The target is an MPN domain-containing protein from Pseudomonadota; the sequence used may be only one domain of it.

Target sequence: MFTEKEVRFIALAHKIVARRLITSDSMSSPALMHEYLFTKLAVLEHEVFLLILLDNQHRIIESVEISRGTIDQASVYPREVVKTALQYNAAVVMFAHNHPSGVAEPSRADHQITERLQAALGLVDIRVLDHFVVGGETIISFAERGYL

The starting binder was a 79-residue minibinder made of three helices.

Starting design: NSAAERRDEREAADLFEDIYRNARKSDAALTPDEIRRYAILLRIAERVFFHPGVDNRRAKRRTREFRDIFLRRLRLALQ

Backbone model:
Amino acid sequence: MFTEKEVRFIALAHKIVARRLITSDSMSSPALMHEYLFTKLAVLEHEVFLLILLDNQHRIIESVEISRGTIDQASVYPREVVKTALQYNAAVVMFAHNHPSGVAEPSRADHQITERLQAALGLVDIRVLDHFVVGGETIISFAERGYL
Amino acid sequence: NSAAERRDEREAADLFEDIYRNARKSDAALTPDEIRRYAILLRIAERVFFHPGVDNRRAKRRTREFRDIFLRRLRLALQ
Repeated sequence: MFTEKEVRFIALAHKIVARRLITSDSMSSPALMHEYLFTKLAVLEHEVFLLILLDNQHRIIESVEISRGTIDQASVYPREVVKTALQYNAAVVMFAHNHPSGVAEPSRADHQITERLQAALGLVDIRVLDHFVVGGETIISFAERGYL
Repeated sequence: NSAAERRDEREAADLFEDIYRNARKSDAALTPDEIRRYAILLRIAERVFFHPGVDNRRAKRRTREFRDIFLRRLRLALQ
């Protein structure tokens, strides 16, 4: 369990890394995206599902926490995801979540919710670019694995 | 790069200085909780302070020293 000073350090580190990613020229820097996700998600002891909102140039508009706790079709609502994406005028999105176990391999539930959200967002012409799973120091990309 | 960015980096360095000093207080083998926490803290410190353009020699030195503490105490835990 992290101490109060350790928590403050981690939060500030994430702010620094997030600023570097946002001010970078594009999503052409996988290393910055991985550090952003690591500082945000690797430290958590519970599951969090993030919606990452991108503009037409694939620059990050915002990152929104959609769900806490077990990630499944009962805890992640496509209507709220679509609503949020439209509110931010996102052209494309990405998803990210963590496995506190440290095992980054996507579960069957992870695949199912990804497919469901992709279908819902597709109806409003919003493309899902990737889904990242963070387990310990490992990050798995659905796109790199061919799951998208 | 900005004044706000450099202020955040200095504050992060000050917080990490305290984390380093606390880690230095013990030579005991790391517990399983400490192994997880120190590995995460070390990787975060490396990404923040070893980033090109960061000019904070103390923070970089403390990161390397923290790594040495981590590795030494981890070896004791693995015996």

Its first two helices lay against the target's N-terminal helix and the helix around Phe38, while helix 3 stood clear. Helix 1 placed Leu15, Phe16 and Ile19 near the target's Phe9. Helix 2 placed Ile40, Leu41 and Ile44 over the target's Phe2, Phe9, Ile10, Phe38 and Val43, with arginines reaching acidic residues around them. Structures and effects alike were computed with a structure prediction model, and no experiment has confirmed them. Each design was compared with the baseline, the best design so far.

The first design carried D33R. Asp33, on helix 2, used its side chain to hydrogen-bond the backbone of the target's Met1. Predicted affinity after D33R stood level with that of the baseline, which was kept. Arg33 only grazed Met1, and two neighbors lost polar contacts: Arg36 its salt bridge with the target's Glu45, and Arg37 its hydrogen bond to Met1's backbone. These contacts probably contributed little.

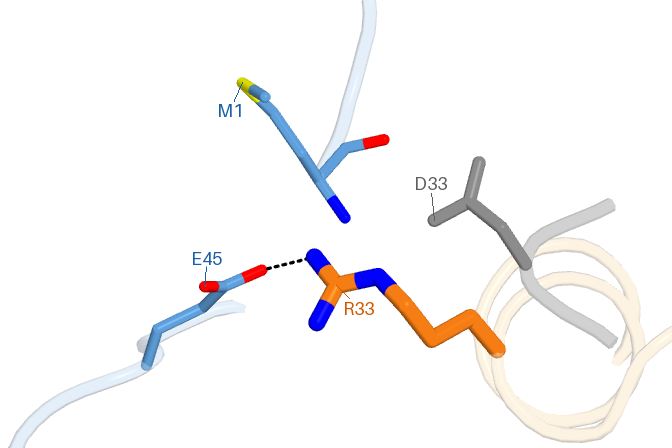
Close-up of D33R, with the old side chain in gray, the new one in orange and the target's Met1 and Glu45 in blue. Each close-up shows one of several predicted models, with close polar atoms joined by dashes; a bond that most other predictions lack is treated as absent in the text.

The next design combined F16H and H51Y. Phe16, on helix 1, packed on the target's Phe9; His51, in the loop after helix 2, packed on the target's Arg20. With both changes, affinity for the target would probably stay put, so the baseline stood. His16 still covered Phe9, and Tyr51 reached Leu32 as well as Arg20. Keeping the original contacts may be why little changed.

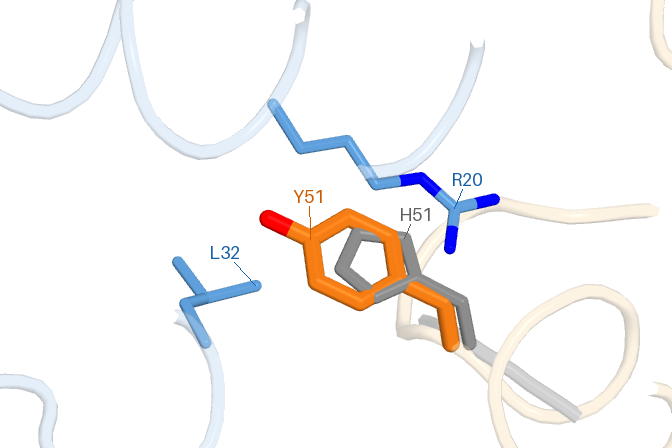
Close-up of H51Y beside the target's Arg20 and Leu32.

R43Y and H51E came next. Arg43, on helix 2, lay against the target's Phe38, and His51 against Arg20. The double variant's predicted engagement with the target remained steady, and the baseline did not move. Tyr43 kept Phe38 and added a hydrogen bond to the target's His34, while Glu51 stayed on Arg20. Arg36 and Arg37 lost their polar contacts with Glu45 and Met1, which may have offset the gain.

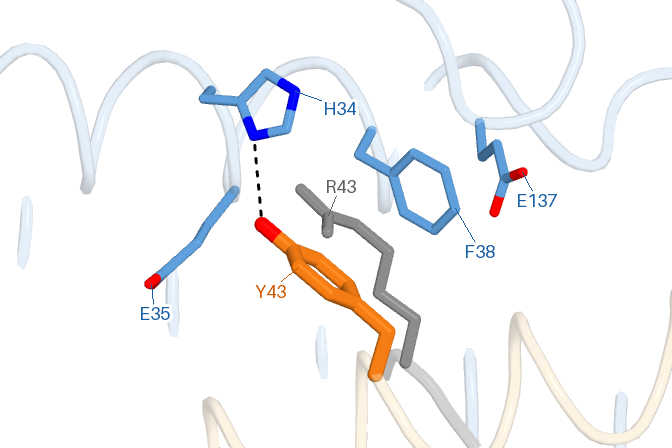
Close-up of R43Y, with the target's His34, Glu35, Phe38 and Glu137.

Another design paired R43L with H51Y, at the same two contacts with Phe38 and Arg20. For binding to the target, the pair was predicted to be inconsequential; the baseline was unchanged. Leu43 packed on Phe38 and the target's Glu137, and Tyr51 on Arg20 and Leu32. Position 43 probably needs only a side chain long enough to cover Phe38, charged or not.

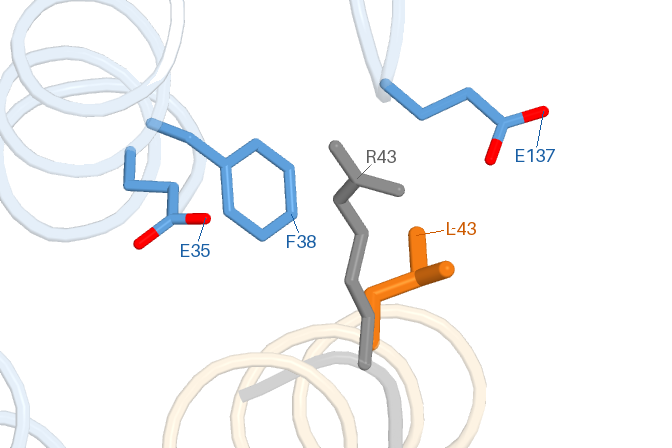
Close-up of R43L, with the target's Glu35, Phe38 and Glu137.

F16L and D33V were then made together, replacing the ring on Phe9 and the side chain bonded to Met1's backbone. Predicted binding affinity turned out unchanged, and the baseline was retained. Leu16 and Val33 only skimmed Phe9 and Met1. Salt bridges from Glu9 to Arg20 and from Arg36 to Glu45 disappeared, as did Leu41's packing on Phe9, while Arg36 settled on Met1. The contacts do not explain why so many losses cost nothing.

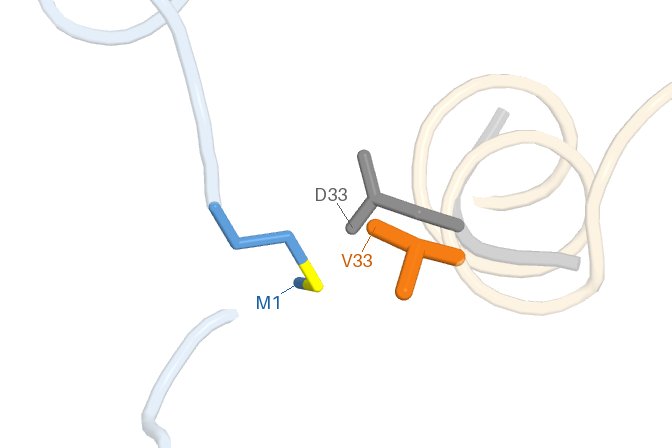
Close-up of D33V beside the target's Met1.

The following design carried A4L and L78N. Ala4, near the start of helix 1, just reached the target's Arg19; Leu78, near the end of helix 3, touched nothing on the target. Predicted affinity after the two changes stood above that of the baseline, and this design became the new baseline. Leu4 came no closer to Arg19, and Asn78 remained clear of the target. Arg36 exchanged its salt bridge with Glu45 for a side-chain hydrogen bond to the backbone of Ala42. None of this clearly explains the gain, and the two changes were not separated.

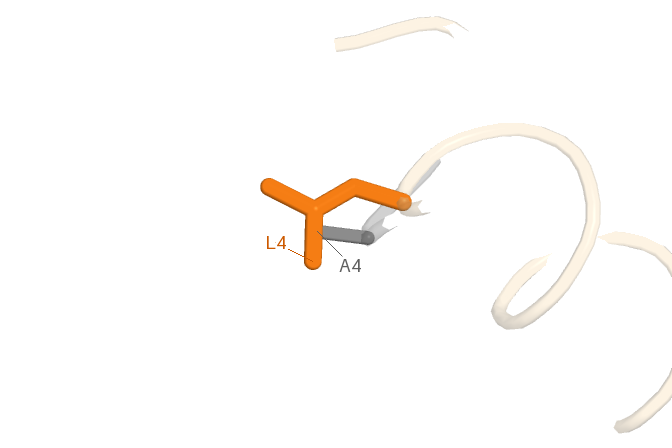
Close-up of A4L, where no target residue is close enough to be drawn.

E9V and R10A followed, both on helix 1. Glu9 formed a salt bridge with the target's Arg20, while Arg10 had no steady contact. With these changes, affinity for the target would probably increase, and both were carried into the baseline. Val9 packed on the target's Ile16; Ala10 touched nothing. Nonpolar packing on Ile16 may be worth more here than the salt bridge, though R10A's share is unknown.

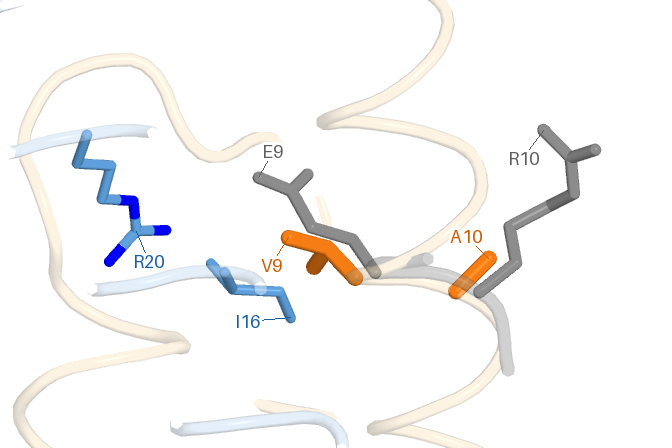
Close-up of E9V and R10A, with the target's Ile16 and Arg20.

R37M and A45P were tried on helix 2. Arg37 packed on the target's Met1 and Phe2 and formed a salt bridge with Glu6; Ala45 just met Phe9. The double variant's engagement with the target was predicted to fade, so the baseline stayed. Met37 kept its packing but not the salt bridge, and Pro45 pressed on Phe9. Ile40 and Leu41 came off Phe2, and Arg43 lost a side-chain hydrogen bond to Glu137's backbone. The missing charge at 37 or a helix-disrupting proline could be responsible; the pair cannot say which.

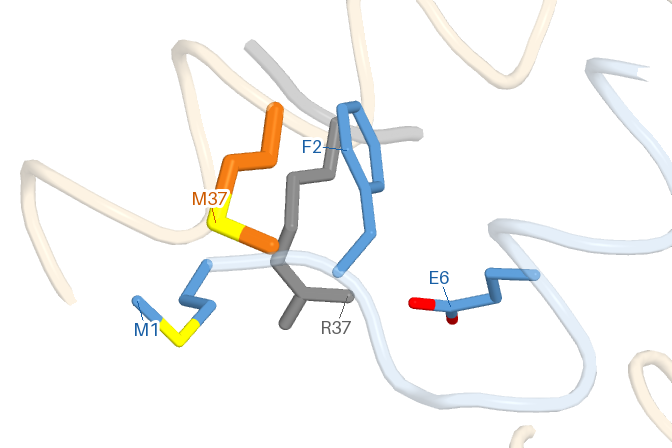
Close-up of R37M, with the target's Met1, Phe2 and Glu6.

E11R was made alone. Glu11, on helix 1, packed on the target's Leu12. For binding to the target, E11R was predicted to be inconsequential, leaving the baseline in place. Arg11 made only slight contact with Leu12, so the original packing there probably contributed little.

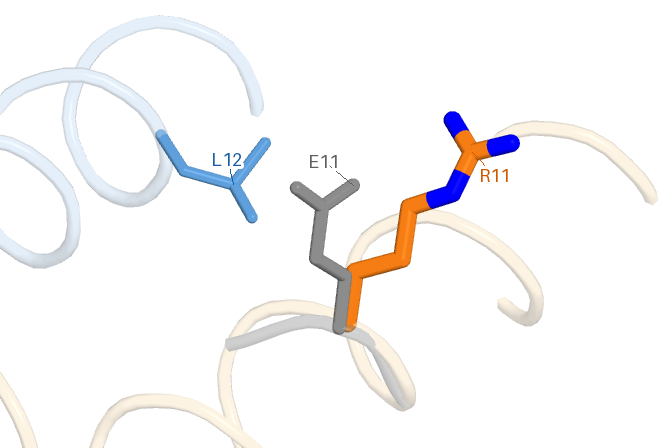
Close-up of E11R beside the target's Leu12.

R36E and I40L formed the next pair. Arg36 now held the backbone of the target's Ala42 and Val43 through its side chain and formed a salt bridge with Glu45; Ile40 packed on Phe2 and Phe38. Predicted binding affinity turned out lower, and the baseline was kept. Glu36 had no steady contact, while Leu40 kept both of its predecessor's. Reversing the charge near Glu45 is the likelier cause, although I40L was not tested separately.

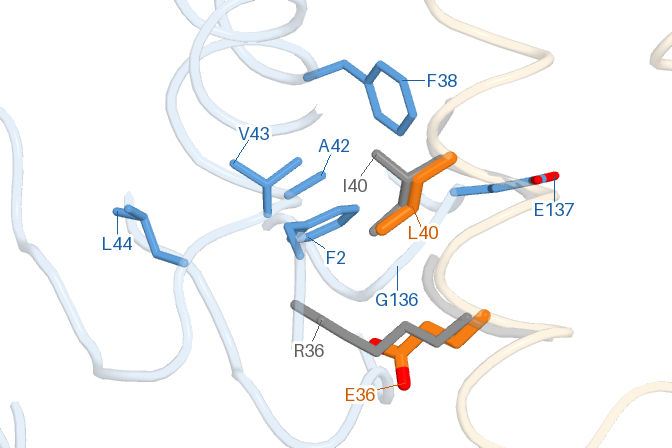
Close-up of R36E and I40L, with the target's Phe2, Phe38, Ala42, Val43, Leu44, Gly136 and Glu137.

L15E and F16G changed neighboring residues on helix 1. Leu15 packed on the target's Arg8 and Phe9, and Phe16 on Phe9. Predicted affinity after both changes stood level with that of the baseline, which remained. Glu15 packed on Arg8, Phe9 and Leu12 and formed a salt bridge with Arg8. Gly16 scarcely met Phe9, and Asp8 and Ala12 came away from Leu12. The new charge pairing may have offset the lost packing.

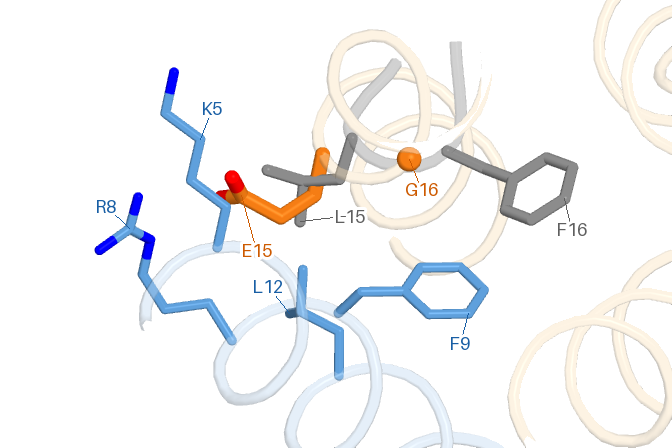
Close-up of L15E and F16G, with the target's Lys5, Arg8, Phe9 and Leu12.

D18S addressed the end of helix 1, where Asp18 packed on the target's Lys5 and formed a salt bridge with it. With D18S, affinity for the target would probably stay put, and the baseline did too. Ser18 still packed on Lys5 and hydrogen-bonded to it. A polar contact without the full charge appears to be enough.

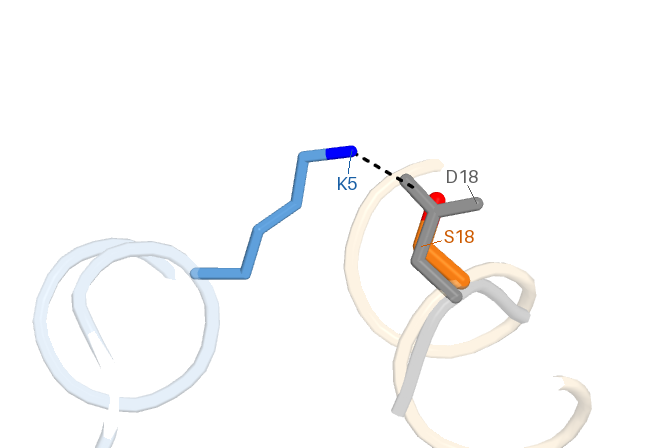
Close-up of D18S beside the target's Lys5.

F16L returned, this time with R43M. Phe16 packed on Phe9; Arg43 packed on Phe38 and hydrogen-bonded the backbone of Glu137 through its side chain. The double variant's predicted engagement with the target remained steady, with no change of baseline. Leu16 kept Phe9, and Met43 packed on Phe38 and Glu137. Nonpolar contact probably made up for the lost hydrogen bond.

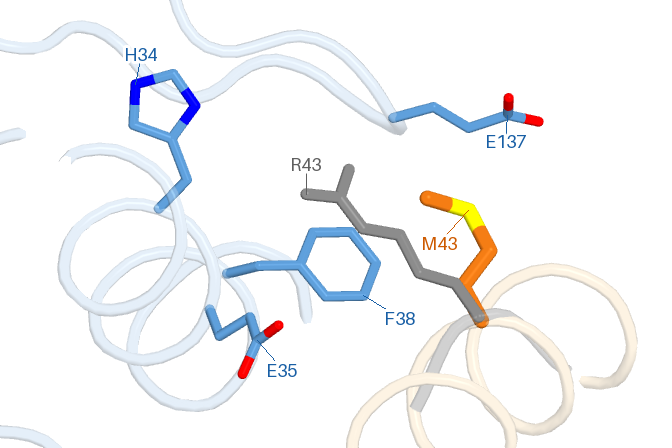
Close-up of R43M, with the target's His34, Glu35, Phe38 and Glu137.

L4F enlarged the side chain at position 4, where Leu4 just reached Arg19. For binding to the target, L4F was predicted to be inconsequential, and Leu4 stayed in the baseline. Phe4 came no closer to Arg19. Nearby, Glu5 packed on Arg20, but Asp33 came close to Glu45, a like charge. The added bulk probably found nothing more to cover.

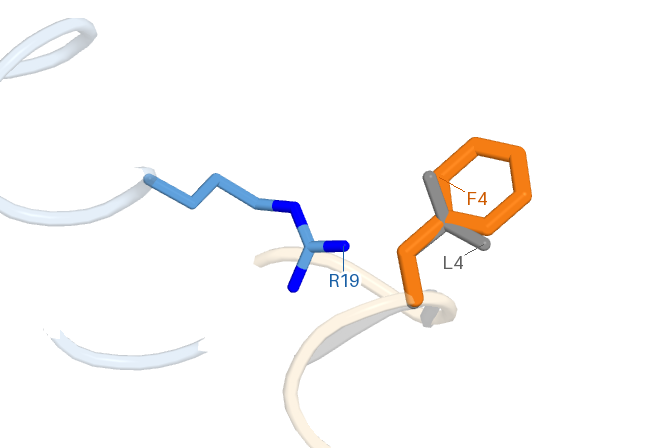
Close-up of L4F beside the target's Arg19.

R37W and I44E were combined on helix 2. Arg37 had its packing on Met1 and Phe2 and its salt bridge with Glu6; Ile44 packed on the target's Phe9, Ile10, Phe38 and Thr39. Predicted binding affinity turned out lower, so neither change was kept. Trp37 held Met1 and Phe2 without the salt bridge. Glu44 moved to Ala13 and His14, hydrogen-bonding the latter, and Arg43 lost both Phe38 and Glu137. An acidic group suits that nonpolar patch poorly, which may explain much of the drop, but R37W could have contributed.

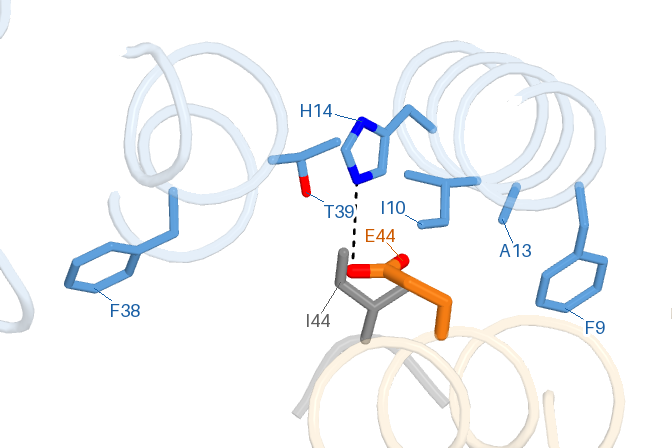
Close-up of I44E, with the target's Phe9, Ile10, Ala13, His14, Phe38 and Thr39.

R47I was a single change late in helix 2. Arg47 packed on the target's Glu35 and formed a salt bridge with it, while its backbone hydrogen-bonded Arg20. Predicted affinity after R47I stood far above that of the baseline, and Ile47 was carried forward. Ile47 kept the backbone bond and the packing on Glu35 but not the salt bridge. Arg43 lost its bond to Glu137's backbone, and Ile44 its packing on Thr39. The contacts alone do not account for the gain; one possibility is that a nonpolar side chain avoids the cost of partly burying a charge.

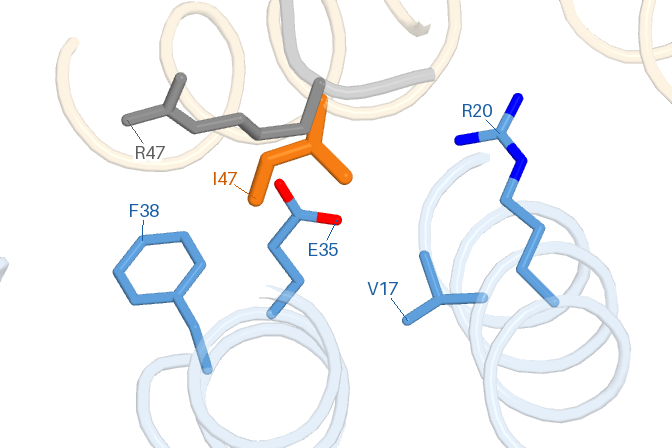
Close-up of R47I, with the target's Val17, Arg20, Glu35 and Phe38.

D33E and H51P were then added. Asp33 hydrogen-bonded Met1's backbone but sat near the like charge of Glu45; His51 packed on Arg20. With both changes, affinity for the target would probably stay put, and the baseline was retained. Glu33 kept the hydrogen bond and was no longer close to Glu45. Pro51 only brushed Arg20, and Arg37 came off Met1. Small gains and losses may have canceled out.

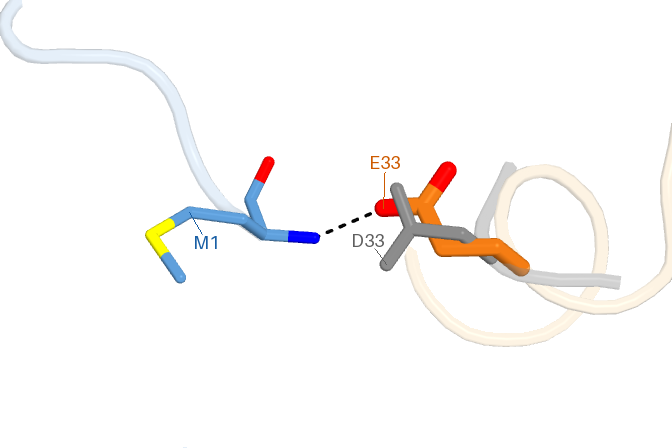
Close-up of D33E beside the target's Met1.

E11I and L41M were also tried together. Glu11 packed on Leu12, and Leu41 on the target's Phe2, Glu6, Phe9 and Ile10. The double variant's predicted engagement with the target remained steady, and the baseline held. Ile11 and Met41 kept every one of those contacts, and Ile19 added packing on Lys5. Leucine and methionine are both nonpolar and similar in size, which probably explains the tolerance at 41.

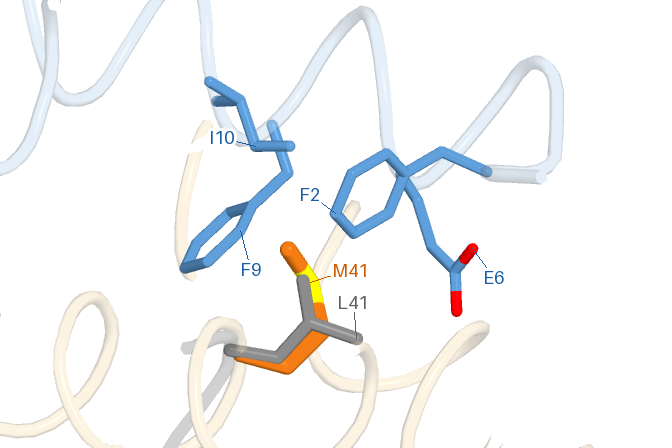
Close-up of L41M, with the target's Phe2, Glu6, Phe9 and Ile10.

The overall best was therefore the design that introduced R47I, which also carried A4L, L78N, E9V and R10A. Its predicted affinity was far above that of the starting design.

Final design: NSALERRDVAEAADLFEDIYRNARKSDAALTPDEIRRYAILLRIAEIVFFHPGVDNRRAKRRTREFRDIFLRRLRLANQ

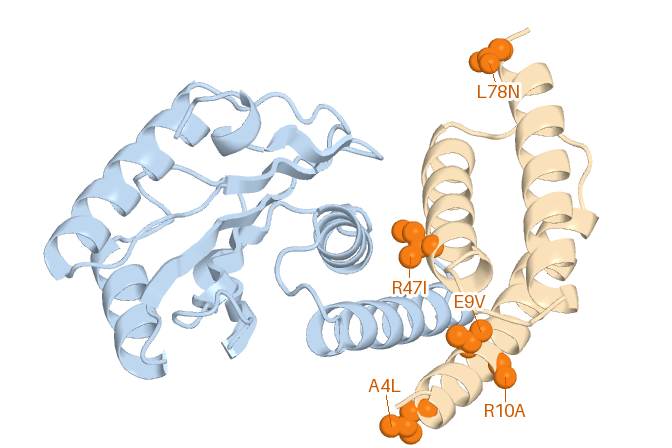
The whole final complex, with the target in pale blue, the binder in pale orange and the side chains that differ from the start as orange spheres.

For this target, the predictions favor a nonpolar core on helix 2. Ile40, Leu41 and Ile44 cover the target's Phe2, Phe9, Ile10 and Phe38; leucine at 40 and methionine at 41 preserved the packing, while glutamate at 44 was part of a weaker pair. Isoleucine at 47 has the clearest support, since it was tested alone with a large predicted gain. Valine at 9, facing Ile16, is also favored, with R10A's part unresolved.

Positive charge seems useful where helix 2 meets acidic residues: Arg36 near Glu45, and Arg37 near Glu6. Both designs that removed the charge at 37 were predicted to bind less well, as was the one that reversed it at 36, but each carried a second change. Proline at 45 is best avoided for the same qualified reason.

Positions 11, 16, 18, 33, 43 and 51 tolerated every change tried, though often in pairs, so they offer room for other needs. The gain from A4L with L78N remains unexplained and is a poor basis for a rule. More broadly, a salt bridge is not automatically worth keeping: at 47, and perhaps at 9, the predictions favored a nonpolar side chain instead.